# Side-chain swaps in a minibinder against TerB

The starting design is a 67-residue minibinder that lays two helices against a mostly helical surface of the tellurite resistance protein TerB from a Candidatus Melainabacteria bacterium. All structures and binding effects here are computed predictions, with no experimental measurements behind them.

Target sequence, possibly a single domain: MGFFDKLRQSASDAKAALTTKVSQFKNSTFRDAVMGICALVASADGNVSDEEKQAIGSLITSLDALKCFAPADLIAKFNEYCDAISKDKTFGPITVYSIVGKIKGKGEQPDVALQVALAIANADGNFDDKEKARVKEICRTLGVDATTYVS

Starting binder: SSIFDLIMRELARIRRLFREGGPEEREEAMRRFRRLMKYMGTIAPDAPRETFREIRELRRELERAAQ

A model of the two together, with the target as the first chain:
Amino acid sequence: MGFFDKLRQSASDAKAALTTKVSQFKNSTFRDAVMGICALVASADGNVSDEEKQAIGSLITSLDALKCFAPADLIAKFNEYCDAISKDKTFGPITVYSIVGKIKGKGEQPDVALQVALAIANADGNFDDKEKARVKEICRTLGVDATTYVS
Amino acid sequence: SSIFDLIMRELARIRRLFREGGPEEREEAMRRFRRLMKYMGTIAPDAPRETFREIRELRRELERAAQ
């Protein structure tokens, strides 16, 4: 049973624990890292369409773990990073990876940010090869073990 | 492609902007180089030696032009 299956089937205590940890990190650096991971995963196969932005935006606003952040700020950052990636295919991703990397070494923040972002950007838990490769590079940027998140 | 492939392509872009561009393109090259260096600080232990060599050579080129 993979991470996404466990998250969908987890008891309310596990979801509440994630929400509590996120509220303890309530700062713009953590918020932006989560949105950056979402944009990097969502763009793994190509540009994120307006339809995909709307769908992911709905997931962002509905996720209890992010309720300590203003939904408009979350959506604005996600769209900004998607646009940066589409605008410049080398500098865009590098810029977003740099934003994500700001939380490297900050205790539990890297793993918590990954758990939240992947619950949003790949809610069905099925990664293709491009998405797996992208998640592996995100893990490198964060300094976390990729085998926890992709197999 | 890997993040190091992306970095190498970005370094090539920065070098072309600097060598072939006018003052505005050179300023853009410097901005892109500074942002890339911030990210390299995050992943430096994992970077291939070739990546560090290209960065060092480009930094020297940019610094000489600033004299």
């Amino acid at each position: 049973m993979g991470f996404f299956d466990k998250l969908r089937q987890s008891a309310s205590d596990a979801k509440a624990a994630l929400t509590t940890k996120v509220s303890q990190f309530k700062n713009s650096t953590f918020r932006d890292a989560v949105m950056g991971i979402c944009a990097l995963v969502a763009s793994a196969d190509g540009n994120v369409s307006d339809e995909e932005k709307q769908a992911i935006g709905s997931l962002i606003t509905s996720l209890d773990a992010l309720k300590c952040f203003a939904p408009a700020d979350l959506i604005a950052k996600f769209n900004e990073y998607c646009d940066a990636i589409s605008k410049d295919k080398t500098f865009g991703p590098i810029t977003v990876y740099s934003i994500v990397g700001k939380i490297k070494g900050k205790g539990e923040q890297p793993d918590v940010a990954l758990q939240v972002a992947l619950a949003i950007a790949n809610a069905d838990g099925n990664f293709d090869d491009k998405e797996k490769a992208r998640v592996k590079e995100i893990c490198r940027t964060l300094g976390v073990d990729a085998t926890t998140y992709v197999s | 492609s890997s993040i190091f492939d992306l970095i190498m392509r970005e370094l090539a872009r920065i070098r072309r902007l600097f060598r072939e561009g006018g003052p505005e393109e050179r300023e853009e090259a410097m901005r892109r180089f500074r942002r890339l260096m911030k990210y390299m600080g995050t992943i430096a232990p994992d970077a291939p030696r070739e990546t560090f060599r290209e960065i060092r050579e480009l930094r020297r080129e940019l610094e000489r032009a600033a004299q």

On binder helix 1, I3 rests against target Y97 and E137, F4 against R140, L6 against T90 and I94, and E10 against F91 and I94. On helix 2, L36 meets target I94, while Y39 spans I94, Y97, S98 and T141. Binder R32 and D46 form salt bridges with target D88 and R140, respectively. Each variant below is built on the current lead and compared with it.

## K38V

K38V is predicted to be tolerated, with no real change. Binder K38 only grazes target S98 and valine makes no lasting contact, so the position seems peripheral. The starting design remains the lead.

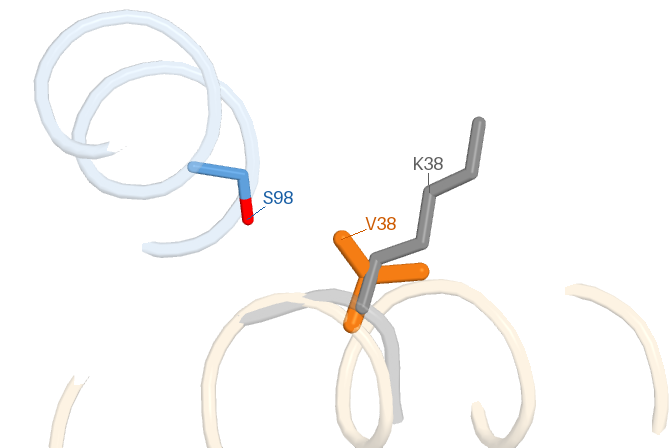
K38V near target S98, with the old side chain gray, the new one orange and target residues blue. These views use one predicted model apiece and draw its polar contacts as dashes; the text counts only contacts that most of the models share.

## R9K+I43V

This pair underperforms in silico and is dropped. Binder R9 originally rests on target T90, and I43 brushes R140 and T141. The variant has no reliable pose, so neither swap can be singled out.

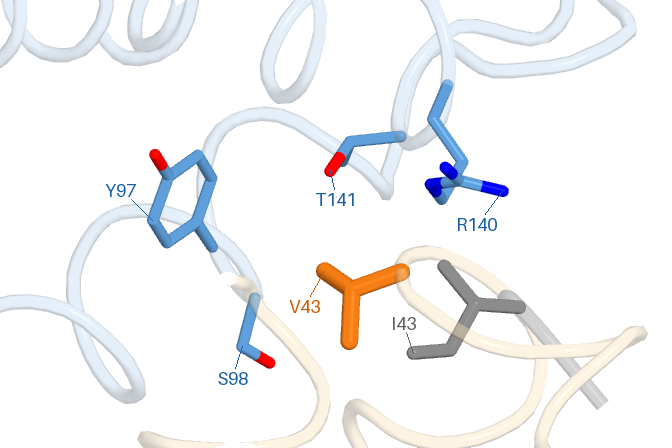
I43V laid onto the earlier design's pose, with target Y97, S98, R140 and T141.

## R9K+R32M

The calculation sees little difference here, and the lead stands. Binder K9 only skims target T90, while M32 gives up the D88 salt bridge and the packing on F91. New contacts, including a salt bridge from binder D46 to target K104, may compensate.

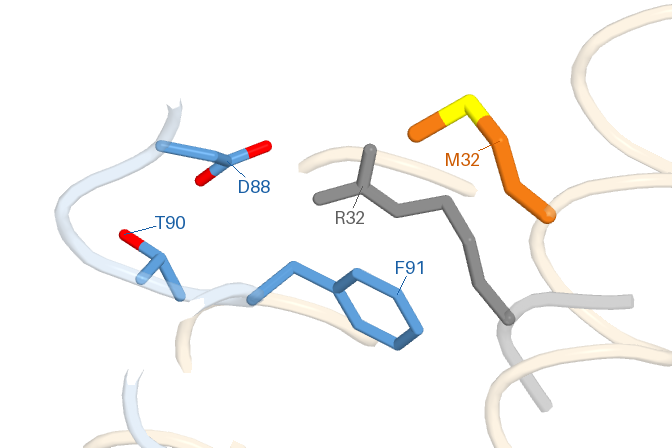
R32M with target D88, T90 and F91.

## E10A

E10A is favored by the calculation and becomes the current lead. Binder E10 hydrogen-bonds to target T90 but puts a negative charge near D88. Alanine loses that bond and the I94 contact while still touching F91, and binder R13 now packs against T90 and F91. Relief of charge repulsion plausibly outweighs the losses.

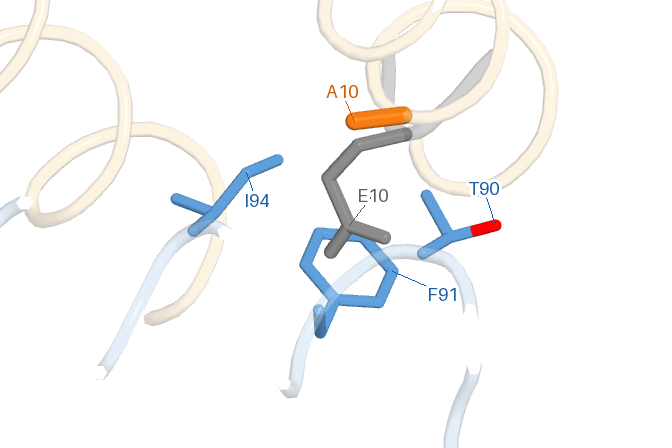
E10A with target T90, F91 and I94.

## S2H+I14L+T42K

The modelled interaction gets weaker, so these swaps are discarded. Binder positions 2 and 14 keep their contacts, and K42 adds packing on target G101. However, binder L6 leaves target Y97 and R13 leaves T90. A lysine near target K102 and K104 could be unwelcome, though its effect is not isolated.

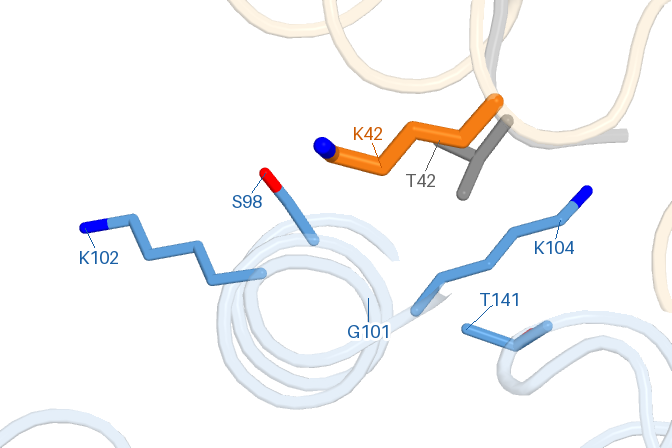
T42K with target S98, G101, K102, K104 and T141.

## I43K

I43K is predicted to be severely damaging and is not kept. Binder I43 packs against target R140 in the lead, whereas the lysine variant has no dependable pose. Replacing a hydrophobic side chain with a positive charge beside an arginine is a likely cause.

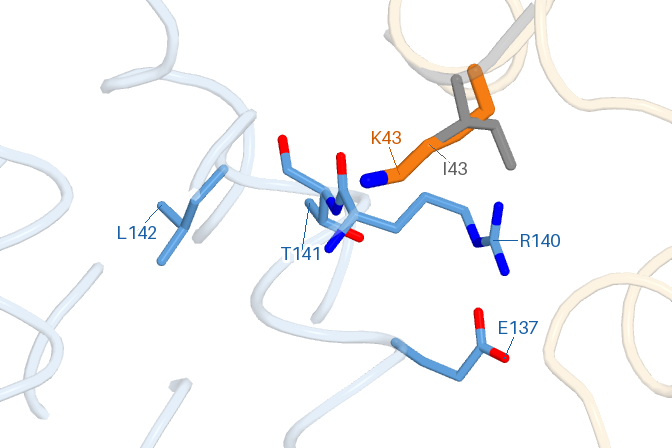
I43K laid onto the earlier design's pose, with target E137, R140, T141 and L142.

## Y39E+T42I

The modelled interaction gets much stronger, and both swaps join the current lead. Binder Y39 hydrogen-bonds to target T141; E39 instead bonds to T95 and packs along I94, T95 and S98. Binder T42 has a backbone hydrogen bond to target K104, while I42 lies across S98, G101 and K102.

Nearby, binder R35 gains a hydrogen bond to target T95, and I43 moves from R140 to Y97. Helix 2 appears to settle into a better fit, with polar groups at the threonine and hydrophobic bulk over the glycine. The credit belongs to the pair.

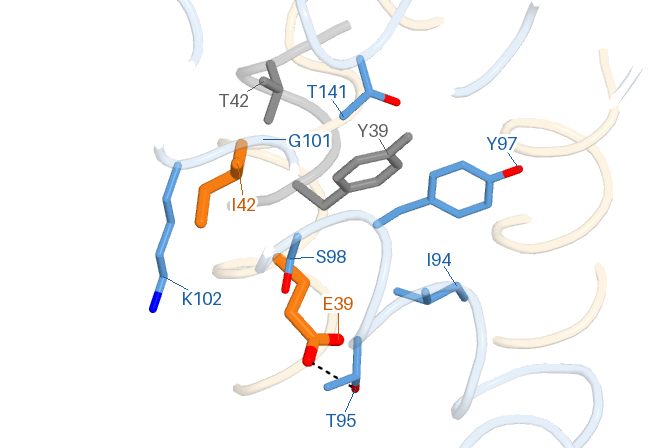
Y39E+T42I with target I94, T95, Y97, S98, G101, K102 and T141.

## S2A+I3L

These swaps are disfavored by the calculation and left behind. Binder position 2 stays marginal. L3 still meets target Y97 but loses the packing and backbone hydrogen bond that I3 makes with E137, and binder L6 slips from Y97 to P93. Isoleucine's shape may seat the helix better.

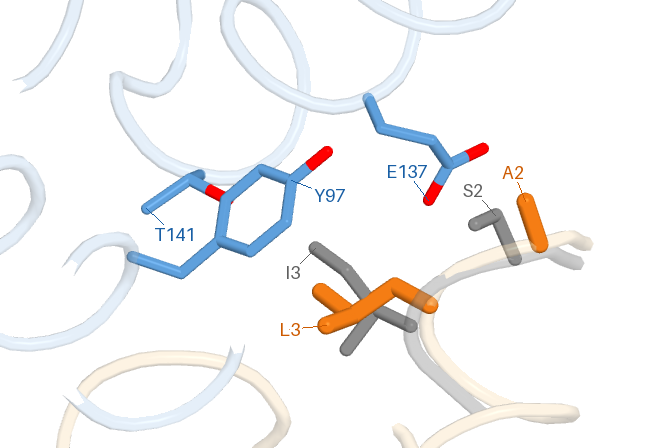
S2A+I3L with target Y97, E137 and T141.

## I3V+E39I

This combination is computed to be highly unfavorable, leaving the lead unchanged. Binder V3 keeps the backbone bond to target E137 but no longer packs against it. I39 cannot hydrogen-bond to target T95 through its side chain and retains only S98. Binder L36 also loses target I94, and I42 loses K102. Either swap could contribute.

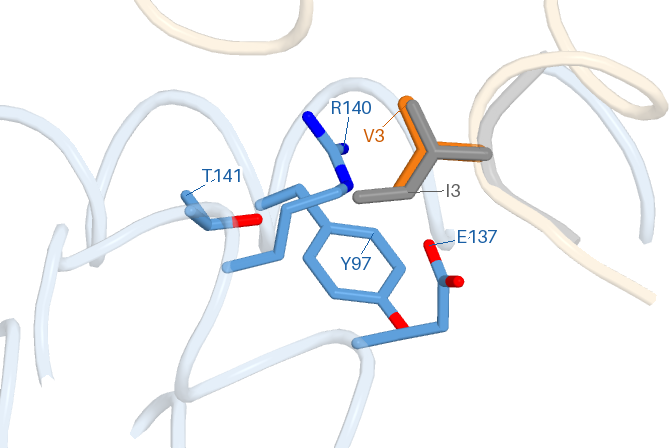
I3V with target Y97, E137, R140 and T141.

## I3A+R9E

The pair underperforms badly in silico and is set aside. With no credible pose, explanations are tentative. Alanine removes most of the binder side chain that meets target Y97 and E137, while E9 reverses a charge near T90 and not far from the acidic D88.

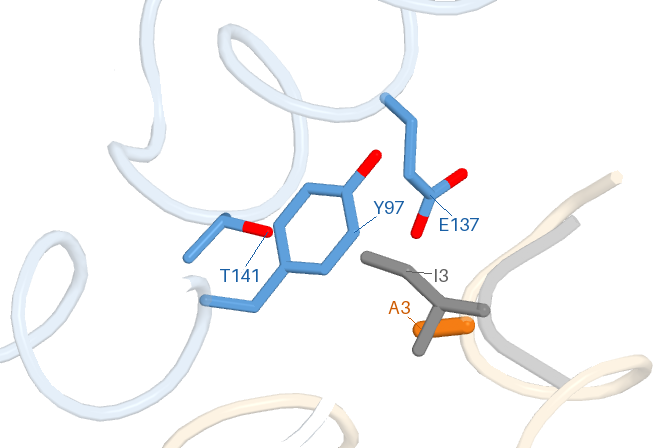
I3A with target Y97, E137 and T141.

## A10P+A44L+D46G

Together these are strongly disfavored by the calculation, with no trustworthy pose, and none is retained. Proline could distort binder helix 1 where A10 touches target F91, and glycine removes D46's salt bridge to target R140. Binder A44 has no stable contact to lose. The individual effects cannot be separated.

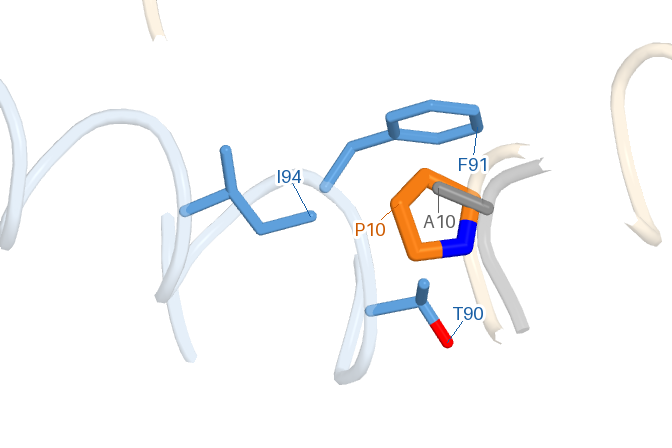
A10P laid onto the earlier design's pose, with target T90, F91 and I94.

## I3M+I43M

The modelled interaction becomes far weaker, and the lead stays. Both binder isoleucines pack on target Y97, and the double methionine variant cannot be placed with confidence. Hydrophobicity alone seems insufficient, perhaps because flexible, unbranched chains fit these spots poorly.

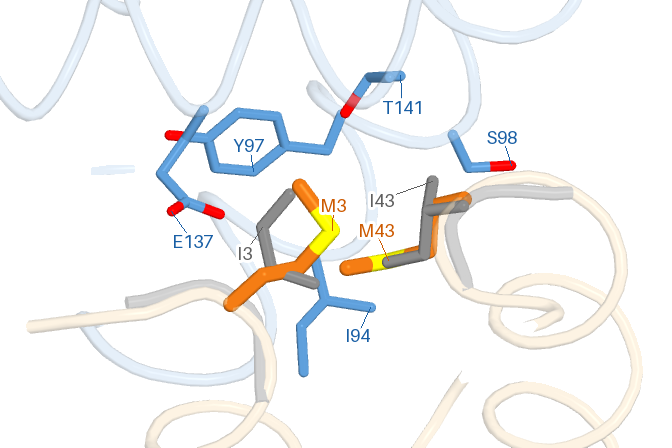
I3M+I43M with target I94, Y97, S98, E137 and T141.

## R9A

R9A is computed to be essentially neutral and does not displace the lead. Arginine and alanine both make only glancing contact with target T90, suggesting that the long side chain adds little.

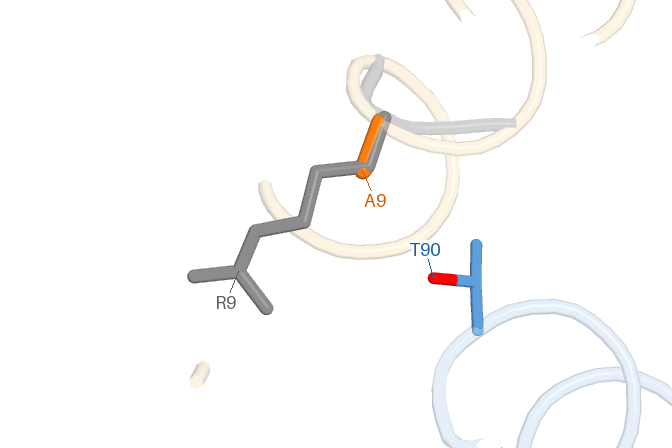
R9A beside target T90.

## R9A+F18L+A47P

This trio is predicted to be advantageous and becomes the current lead. Binder A9 still just brushes target T90, and positions 18 and 47 have no persistent target contact before or after. Binder I43 gains packing on target I94. Since R9A alone is neutral, the gain probably involves F18L or A47P, perhaps through the binder's own shape, but the contacts do not show how.

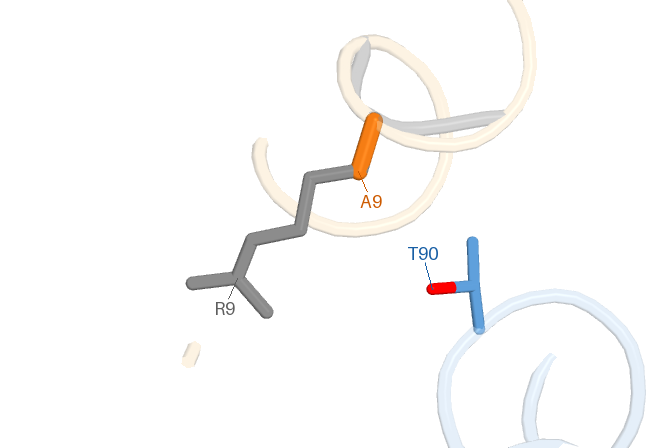
The R9A swap of this variant, beside target T90.

## R13K+E39I

The calculation strongly disfavors this pair, which is dropped. Binder K13 preserves R13's salt bridge to target D88 and trades F91 packing for a hydrogen bond to T90. I39 loses target T95, while binder I42 loses K102 and I43 loses I94. Both variants containing E39I fare very poorly, which points toward the lost T95 bond without isolating it.

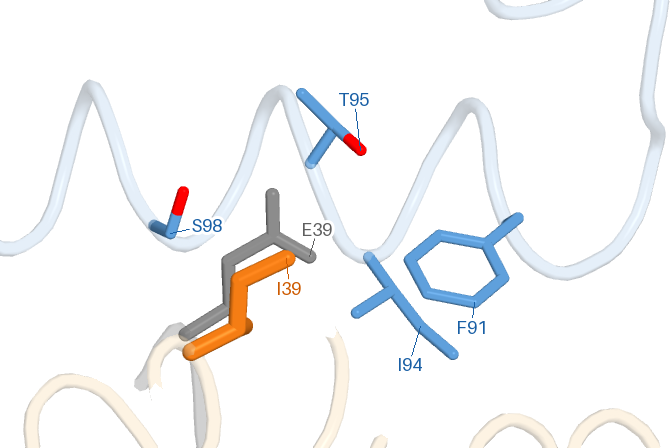
E39I with target F91, I94, T95 and S98.

## R32Y

R32Y underperforms in silico and is not adopted. Tyrosine packs on target F91 just as binder R32 does, but binder I43 loses its contact with target I94. The ring may nudge helix 2, although the contacts offer little explanation.

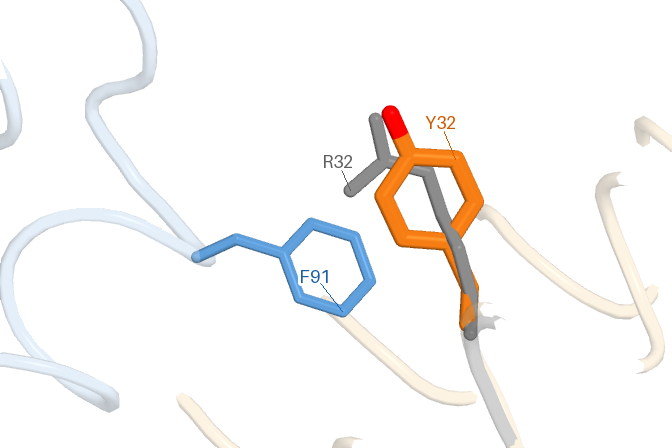
R32Y beside target F91.

## The final design and what the predictions favor

The best design carries R9A+E10A+F18L+Y39E+T42I+A47P. It far outperforms the start in silico, and its interface is predicted with confidence.

Final binder: SSIFDLIMAALARIRRLLREGGPEEREEAMRRFRRLMKEMGIIAPDPPRETFREIRELRRELERAAQ

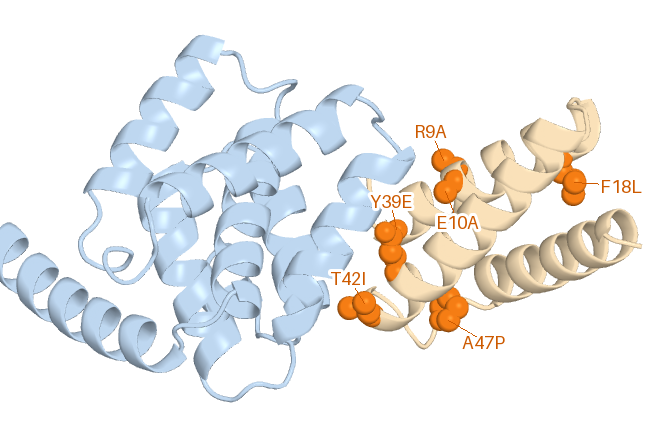
The final complex, with the target pale blue, the binder pale orange and side chains that differ from the start as orange spheres.

The predictions favor hydrophobic coverage of target F91, I94 and Y97. Binder A10 and I14 meet F91, L6 and L36 meet I94, and I3 and I43 meet Y97. Isoleucine looks safest at binder positions 3 and 43, since every variant replacing either does worse, although most carry other swaps too.

Around that core, the calculations favor a small, uncharged residue at binder position 10, and glutamate at 39 paired with isoleucine at 42. E39 and R35 supply hydrogen bonds to target T95, while I42 covers G101. Arginines at binder positions 13 and 32 flank target F91, with R13 also pairing with D88. Positions 9 and 38 appear more forgiving.

The models argue against an acid at binder position 10, lysine at 43 and tyrosine at 32. Less certainly, they also discourage proline within helix 1 and a purely hydrophobic side chain at 39, where target T95 offers a hydrogen bond.